How a nanobody's loops meet one face of a glutaredoxin domain

The surface to picture is a small patch where a helix lies beside the edge of a strand and the loops around them. It is mixed in character: acidic side chains on the helix, a greasy spot next to them, and a basic side chain at the far edge. It belongs to a glutaredoxin domain-containing protein from Bacillaceae; glutaredoxins are best known as small proteins that handle thiol-disulfide chemistry in cells. The binder is a nanobody, a single antibody domain that reaches its target mainly through three loops, CDR1, CDR2 and CDR3. Every structure and every outcome below is computed by a prediction model, and none has been tested in the laboratory.

Target sequence: MNQREVQVYISSNCKECDDLLHFLDKKNVKYISKNTSRNKSYLKEIQEENVYVTPVVKAYGNWILGFQEDQLSDVLGL

Starting nanobody: QVQLVESGGGPVEAGGSLRLSCAASGRGADPHTMAWFRQAPGKEREFLSVLYLITDTTSIADSVKGRFTMSRDPAKITVYLQMNGLKPEDTAVYYCAATRGYLGDSDLREEEFDDWGQGTQVTVSS

The predicted pose of the binder on its target:
Amino acid sequence: MNQREVQVYISSNCKECDDLLHFLDKKNVKYISKNTSRNKSYLKEIQEENVYVTPVVKAYGNWILGFQEDQLSDVLGL
Amino acid sequence: QVQLVESGGGPVEAGGSLRLSCAASGRGADPHTMAWFRQAPGKEREFLSVLYLITDTTSIADSVKGRFTMSRDPAKITVYLQMNGLKPEDTAVYYCAATRGYLGDSDLREEEFDDWGQGTQVTVSS
Repeated sequence: MNQREVQVYISSNCKECDDLLHFLDKKNVKYISKNTSRNKSYLKEIQEENVYVTPVVKAYGNWILGFQEDQLSDVLGL
Repeated sequence: QVQLVESGGGPVEAGGSLRLSCAASGRGADPHTMAWFRQAPGKEREFLSVLYLITDTTSIADSVKGRFTMSRDPAKITVYLQMNGLKPEDTAVYYCAATRGYLGDSDLREEEFDDWGQGTQVTVSS
């Protein structure tokens, strides 16, 4: 359980990222944020998985591209 | 929990500029949202600007848009309010506020912020 973190890749000045983070905080989801604009190694992490957009959520073995509220709720059991 | 200390206030002539600072400290300080408010004598606190620390997104209240800019120090939890073209109407105590959660634009109200600084006085003379 504790080894399967919710990880959120975001970029700076990104409205969709702001909306995602607001949703997660409102639902009291614990997550680790990875700002790809501040640390390019985070950008490399998602590009190695052929992901070229932010936000992206990695949770419980799933990659969710963009702020997909319904899919995110299903994966996290919200 | 989070201790906020504002600085940079003082007297300034109309048309002048000031830069306010707010340093956040304390063990476990990890606010996601920091904001500037002001309170003129006899008035309620007025929201001025917000910065979301995870994305560096800022939003500025319409009343000061184009004159005030919010920014942060990338190395520490310190935010700034750059105030240009100051007017006597800007005379107020300026407060820094913080909360752990990521607030939505409709939630940028005084009661949504958990931690407040003591304020710094800005006095604009004509």

Residues are counted straight along each chain, not by an antibody numbering scheme. In the starting design, CDR2 does much of the work. Binder Ile54 packs against target Ile10, Leu21 and Ser33, while its backbone hydrogen-bonds to Asn35 and Arg38. Binder Thr55 and Thr57 hydrogen-bond to target Asp18, and binder Asp56 forms a salt bridge with target Arg38. From CDR1, binder His32 hydrogen-bonds to target Asp25. From CDR3, binder Tyr102 lies over Asp18, Leu21, His22 and Asp25, and the backbone of binder Gly104 hydrogen-bonds to His22. Each mutant below is built from the running best, and its mutations are carried forward only if it is predicted to improve on it.

The first mutant carries Gly104Arg, in CDR3. It is expected to be a much weaker binder than the starting design, which remains the running best. Gly104 has no side chain and touches target His22 through its backbone. With Arg there, the model finds no placement it trusts, perhaps because a long side chain is hard to fit where there was none.

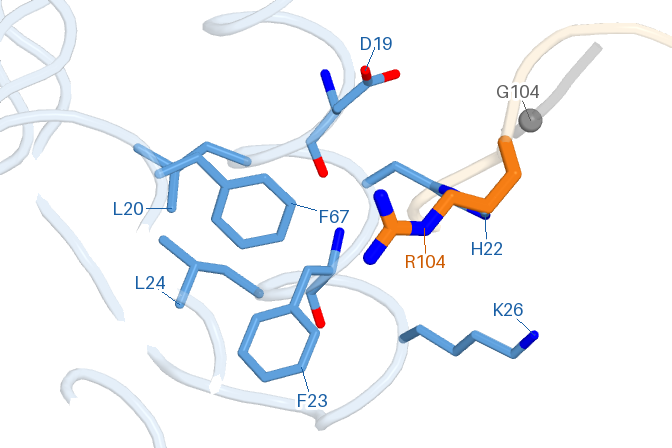
Gly104Arg laid onto the earlier design's pose, with the old residue in gray, the new side chain in orange and target residues including His22 and Phe23 in blue. Here and below, any dashes link polar atoms that lie close in one sampled model; a bond that most other predictions lack is treated as absent in the text.

Next come His32Ile in CDR1 and Leu53Phe in CDR2, made together. This mutant is much less likely to bind, by the model, and is dropped. His32 had hydrogen-bonded to target Asp25, and the backbone of Leu53 to target Arg38. The new pose is too uncertain to read, but Ile cannot replace a side-chain hydrogen bond, which may be part of the loss. The two changes cannot be separated.

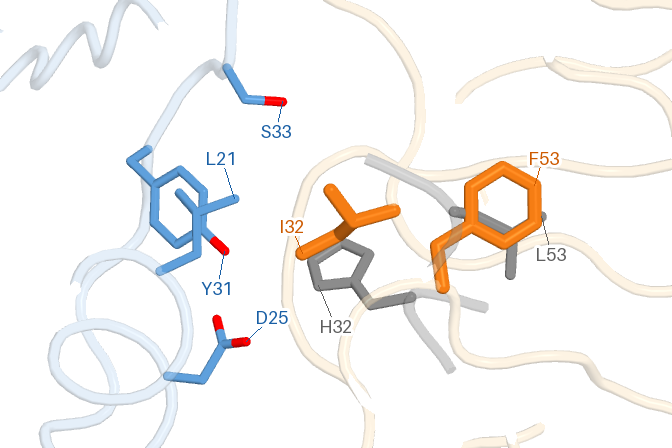
His32Ile and Leu53Phe near target Leu21, Asp25, Tyr31 and Ser33.

Ile54Phe in CDR2 is then paired with Leu103Tyr in CDR3. The pair scores below the running best, which stays unchanged. Phe54 keeps its backbone hydrogen bonds to target Asn35 and Arg38 and still packs on Leu21 and Ser33, but it trades Ile10 for Tyr31. Position 103 only grazes His22 with either residue, and binder Tyr102 loses its packing on Asp25. These shifts are small, and they don't show which mutation costs more.

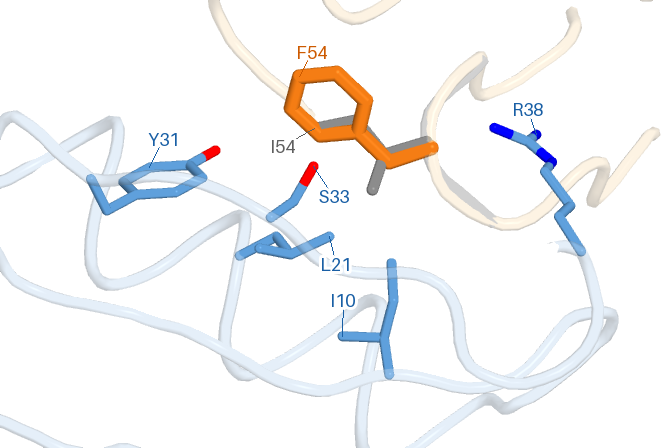
Ile54Phe near target Ile10, Leu21, Tyr31, Ser33 and Arg38.

Another mutant joins Asp56Glu in CDR2 to Leu103Tyr. It is computed to be strongly unfavorable, and the running best holds. Asp56 had paired with target Arg38, while Leu103 had little contact with His22. No dependable pose emerges for the mutant. Glu keeps the negative charge that Arg38 calls for, so charge alone does not explain the result, and the contacts don't settle it.

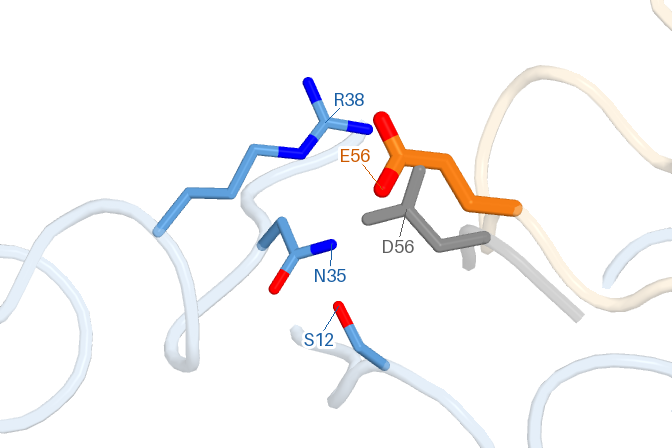
Asp56Glu near target Ser12, Asn35 and Arg38.

Two neighbors in CDR2 change next: Ile54Leu and Asp56Glu. This mutant is expected to be a stronger binder and becomes the running best. Leu54 keeps its grip on target Leu21 and Ser33, and Tyr31 takes the place of Ile10, while both backbone hydrogen bonds remain. Glu56 keeps the salt bridge with Arg38, though the backbone of binder Leu53 loses its hydrogen bond to that residue. Both mutations preserve the character of the side chain, greasy at 54 and acidic at 56, which plausibly suits the site. The gain belongs to the pair.

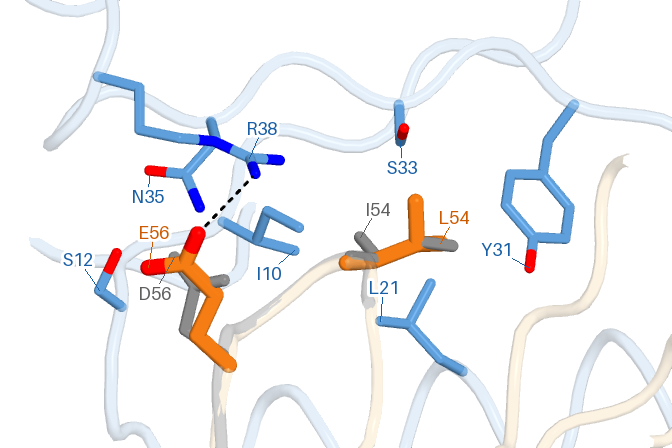
Ile54Leu and Asp56Glu near target residues including Leu21, Tyr31, Ser33 and Arg38.

Thr55Val in CDR2 and Leu103Glu in CDR3 follow. The mutant is much less likely to bind, by the model, and is set aside. Thr55 had hydrogen-bonded to target Asp18 and, backbone to backbone, to Asn13. The mutant has no pose firm enough to compare. Val is close to Thr in size but has no hydroxyl, so a lost hydrogen bond to Asp18 is a reasonable suspicion, although Glu103 may share the blame.

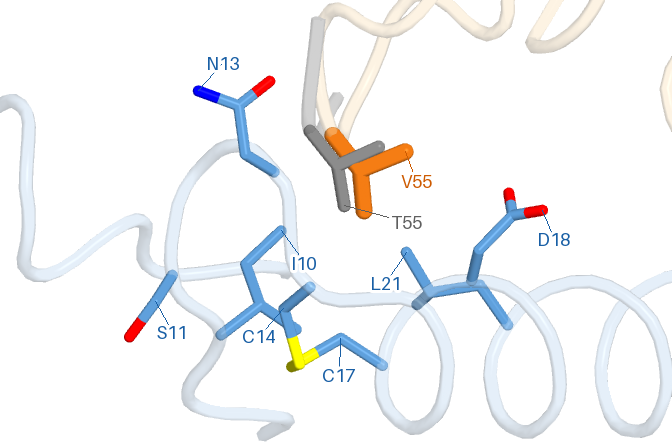
Thr55Val near target residues including Asn13, Cys14, Asp18 and Leu21.

The next mutant combines Glu56Trp in CDR2 with Gly101Leu in CDR3. It falls far below the running best, which is kept. Glu56 had held target Arg38 by a salt bridge, and Gly101 had merely brushed Asp25. The model cannot place the mutant reliably. Trp has no charge to offer Arg38, which probably hurts, but the effect of Leu101 is not isolated.

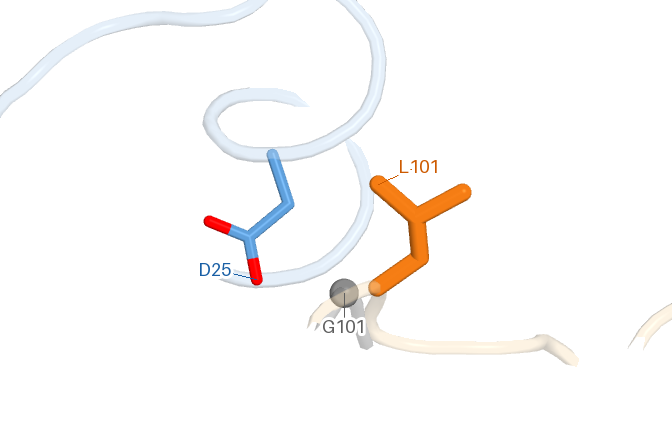
Gly101Leu laid onto the earlier design's pose, near target Asp25.

Tyr102Lys, in CDR3, is tried alone. It is expected to be a much weaker binder, so the running best keeps its Tyr. That Tyr packs on target Asp18, Leu21, His22 and Asp25 and hydrogen-bonds to Asp18. A positive charge might seem welcome beside two acidic residues, yet the model loses confidence in the pose. One likely reason is that a charged side chain is a poor partner for greasy Leu21.

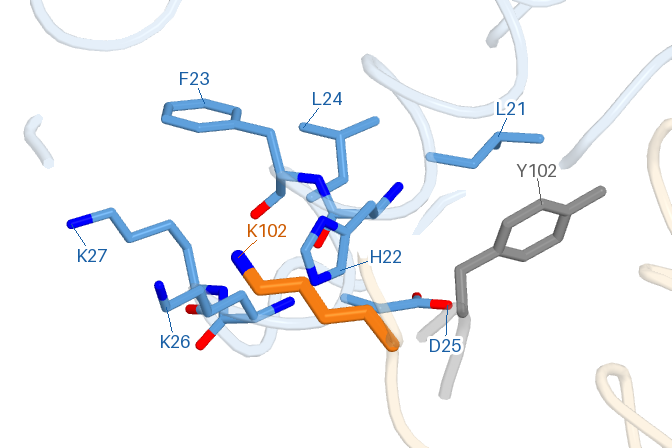
Tyr102Lys laid onto the earlier design's pose, near target residues including Leu21, His22 and Asp25.

Thr57Ser in CDR2 and Gly101Asp in CDR3 are made together. The mutant scores above its parent and is the new running best. Ser57 keeps the hydrogen bond to target Asp18 but gives up Thr's packing on it. Asp101 now packs on target Asp25 despite the like charges. Elsewhere, the backbone of binder Tyr102 gains a hydrogen bond to His22, and binder His32 loses one to Tyr31. Two acidic groups side by side would normally be a cost, so the contacts don't fully explain the gain, which the two mutations share.

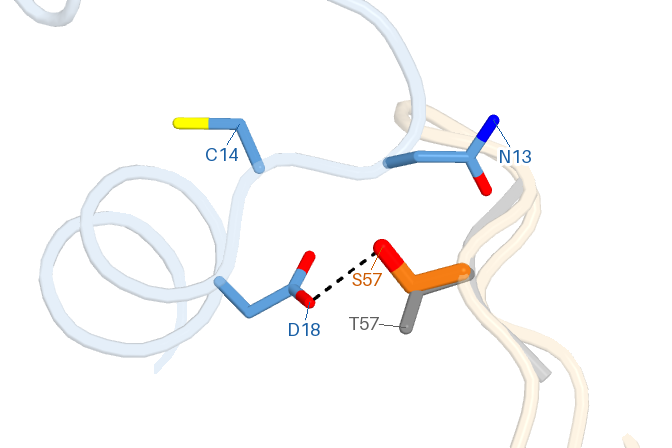
Thr57Ser near target Asn13, Cys14 and Asp18.

Glu56Gln, in CDR2, stands alone. It is computed to be strongly unfavorable and is not kept. Glu56 packs on target Arg38 and forms a salt bridge with it; Gln56 has only faint contact with Ser12, Asn13 and Arg38. Hydrogen bonds from binder His32 to Asp25 and from Tyr102 to Asp18 vanish too, as does the packing of Leu54 on Ser33. Gln is nearly the same size as Glu but neutral, so the missing charge is the likely cause.

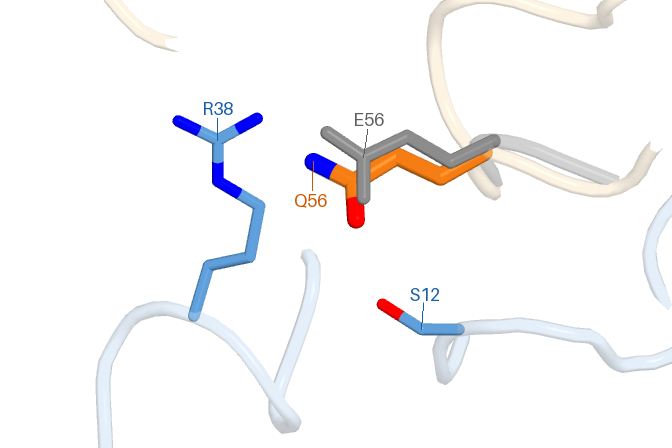
Glu56Gln near target Ser12 and Arg38.

Leu54Phe, also in CDR2, is another single mutation. It comes out level with the running best, and Leu54 stays. Phe54 adds packing on target Tyr31 to that on Leu21 and Ser33, but its backbone keeps only the hydrogen bond to Asn35 and loses the one to Arg38. Binder Asp101 also stops packing on Asp25. The extra aromatic contact and these losses may roughly cancel.

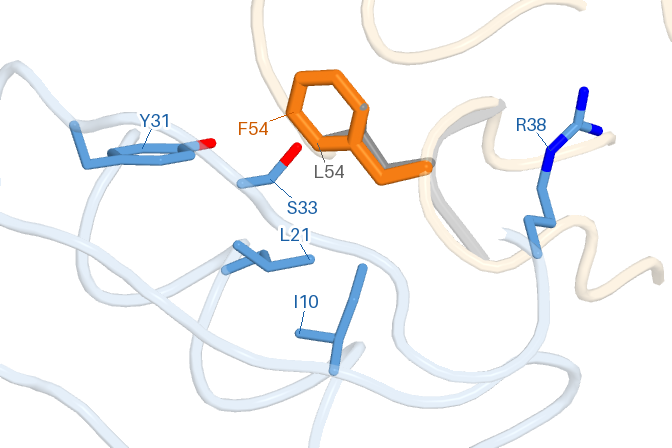
Leu54Phe near target Ile10, Leu21, Tyr31, Ser33 and Arg38.

In CDR2, Thr55Asp is combined with Ser57Thr, which restores the starting residue at 57. The pair is much less likely to bind, by the model, and goes no further. Thr55 and Ser57 had both hydrogen-bonded to target Asp18. No trustworthy pose is found, but an Asp at 55 would set one negative charge against another at Asp18, a plausible source of trouble.

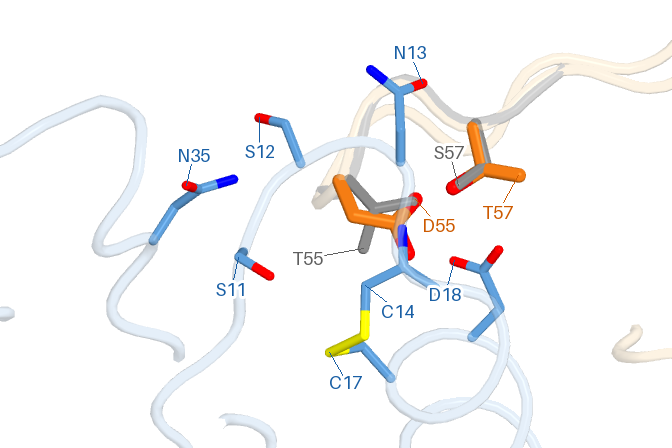
Thr55Asp and Ser57Thr laid onto the earlier design's pose, near target residues including Asn13, Asp18 and Asn35.

Leu54Val and Ser57His come next, again in CDR2. Together they are expected to make a much weaker binder, and the running best is unchanged. Leu54 had packed on target Leu21 and Ser33, and Ser57 had hydrogen-bonded to Asp18. The mutant's pose is unreliable. Val is shorter than Leu and His is bulkier than Ser, so either could disturb the fit, and nothing here tells them apart.

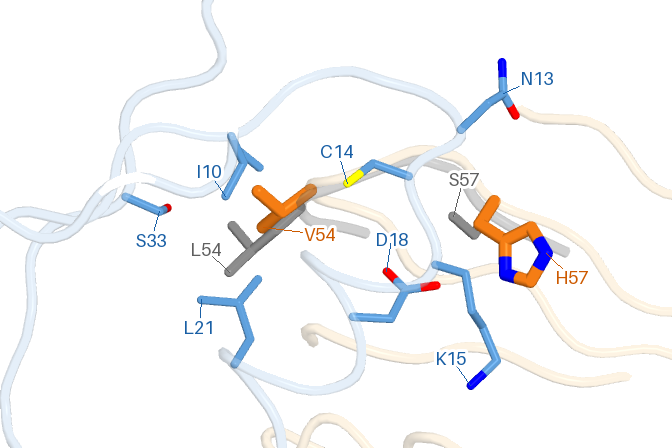
Leu54Val and Ser57His near target residues including Ile10, Asp18, Leu21 and Ser33.

The following mutant has Tyr52Lys in CDR2 and Arg100Gln in CDR3. It scores far below the running best and is discarded. Both original residues have only light contact with the target, Tyr52 with Asp18 and Arg100 with Asp25. With no confident placement of the mutant, the contacts give little explanation. Losing Arg100's positive charge near an acidic residue may contribute.

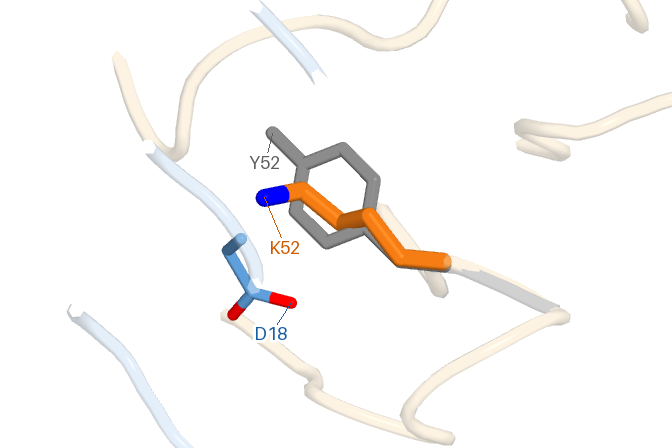
Tyr52Lys laid onto the earlier design's pose, near target Asp18.

Ser57Thr returns, this time with Asp105Ile in CDR3. The mutant is computed to be strongly unfavorable, and the running best stands. Ser57 had hydrogen-bonded to target Asp18, and Asp105 had formed a salt bridge with target Lys15. The model offers no firm pose. Ile cannot pair with Lys15, so that lost charge is a fair suspect, though the pair was not split.

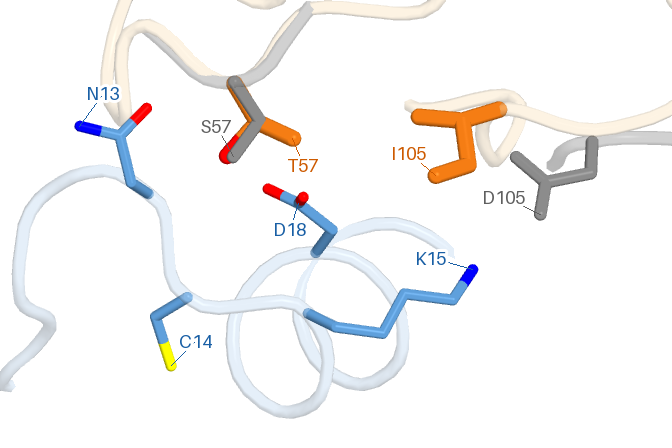
Asp105Ile and Ser57Thr laid onto the earlier design's pose, near target Asn13, Cys14, Lys15 and Asp18.

Tyr102Met, in CDR3, is made on its own. It is predicted to be a stronger binder and replaces the running best. Met102 still packs on target Asp18, Leu21 and His22, and its backbone still hydrogen-bonds to His22 and Asp25. Tyr's hydrogen bond to Asp18 and its packing on Asp25 are gone. Met is flexible and greasy, which may suit Leu21 well enough to outweigh those losses.

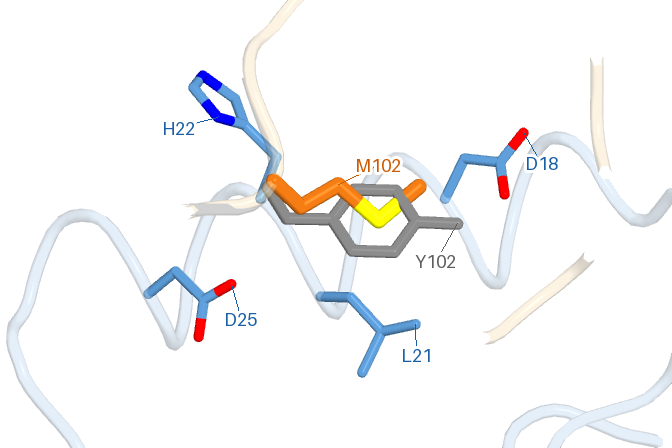
Tyr102Met near target Asp18, Leu21, His22 and Asp25.

Asp101His, in CDR3, is also a single mutation. It is much less likely to bind, by the model, and Asp101 is retained. Asp101 had packed on target Asp25; His101 finds no lasting contact, the whole pose shifts, and binder His32 loses its hydrogen bond to Asp25. Removing a like charge might have been expected to help, so simple electrostatics does not account for this result.

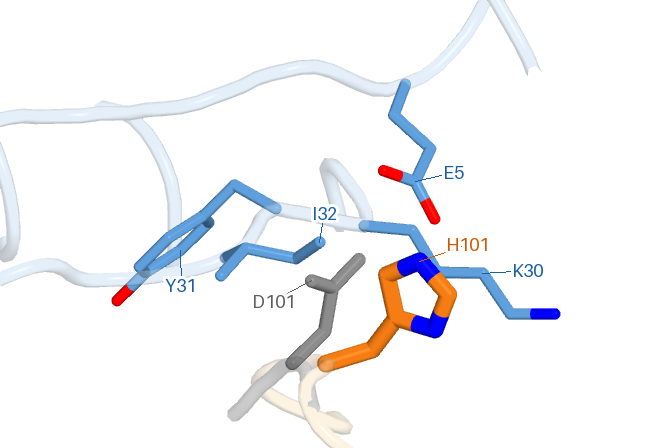
Asp101His, with the old binder laid onto the new pose, near target Glu5, Lys30, Tyr31 and Ile32.

His32Ser in CDR1 is paired with Gly104Tyr in CDR3. The mutant is expected to be a much weaker binder, and the running best survives. His32 had hydrogen-bonded to target Asp25, and the backbone of Gly104 to His22. The pose is again too doubtful to interpret. The bulk of Tyr where Gly had no side chain is one plausible problem, but Ser32 may matter as well.

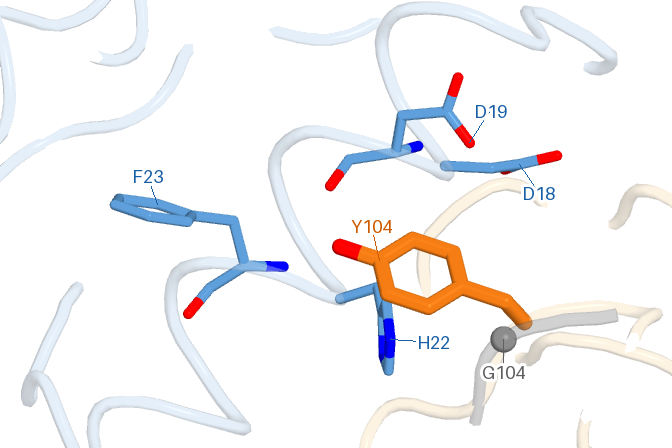
Gly104Tyr laid onto the earlier design's pose, near target Asp18, Asp19, His22 and Phe23.

The overall best is therefore the mutant that introduced Met102. It differs from the start by Ile54Leu, Asp56Glu, Thr57Ser, Gly101Asp and Tyr102Met, and is predicted to be a far stronger binder than the starting design.

Final nanobody: QVQLVESGGGPVEAGGSLRLSCAASGRGADPHTMAWFRQAPGKEREFLSVLYLLTESTSIADSVKGRFTMSRDPAKITVYLQMNGLKPEDTAVYYCAATRDMLGDSDLREEEFDDWGQGTQVTVSS

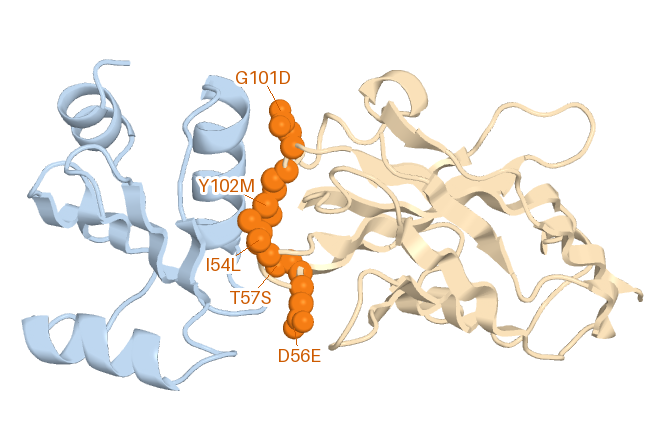
The whole final complex, with the target in pale blue, the binder in pale orange and the side chains that differ from the start as orange spheres.

What this target wants, as far as the predictions go, is a CDR2 and a CDR3 matched to its mixed surface. At binder position 54 they favor a greasy side chain over target Leu21 and Ser33: Leu is in the best design, and Phe alone does about as well. At 56 they favor an acidic residue facing Arg38. Neutral Gln fails on its own, while Glu's advantage over Asp is unproven because it arrived with Leu54. Thr at 55 and a small hydroxyl residue at 57 both serve Asp18, though the replacements at 55 were tested only in company, as was the choice of Ser over Thr at 57.

In CDR3, position 102 favors an uncharged side chain that can pack on Leu21, with Met ahead of Tyr and Lys clearly poor. Position 104 is best left as Gly: Arg fails alone, and Tyr fails alongside Ser32. Asp at 101 is favored over His, for reasons the contacts leave open, and its gain over Gly is shared with Ser57. Keeping His32 near Asp25 and Asp105 near Lys15 also looks prudent, though neither was tested singly. The things to avoid are bulk at 104, a positive charge at 102 and the loss of negative charge at 56.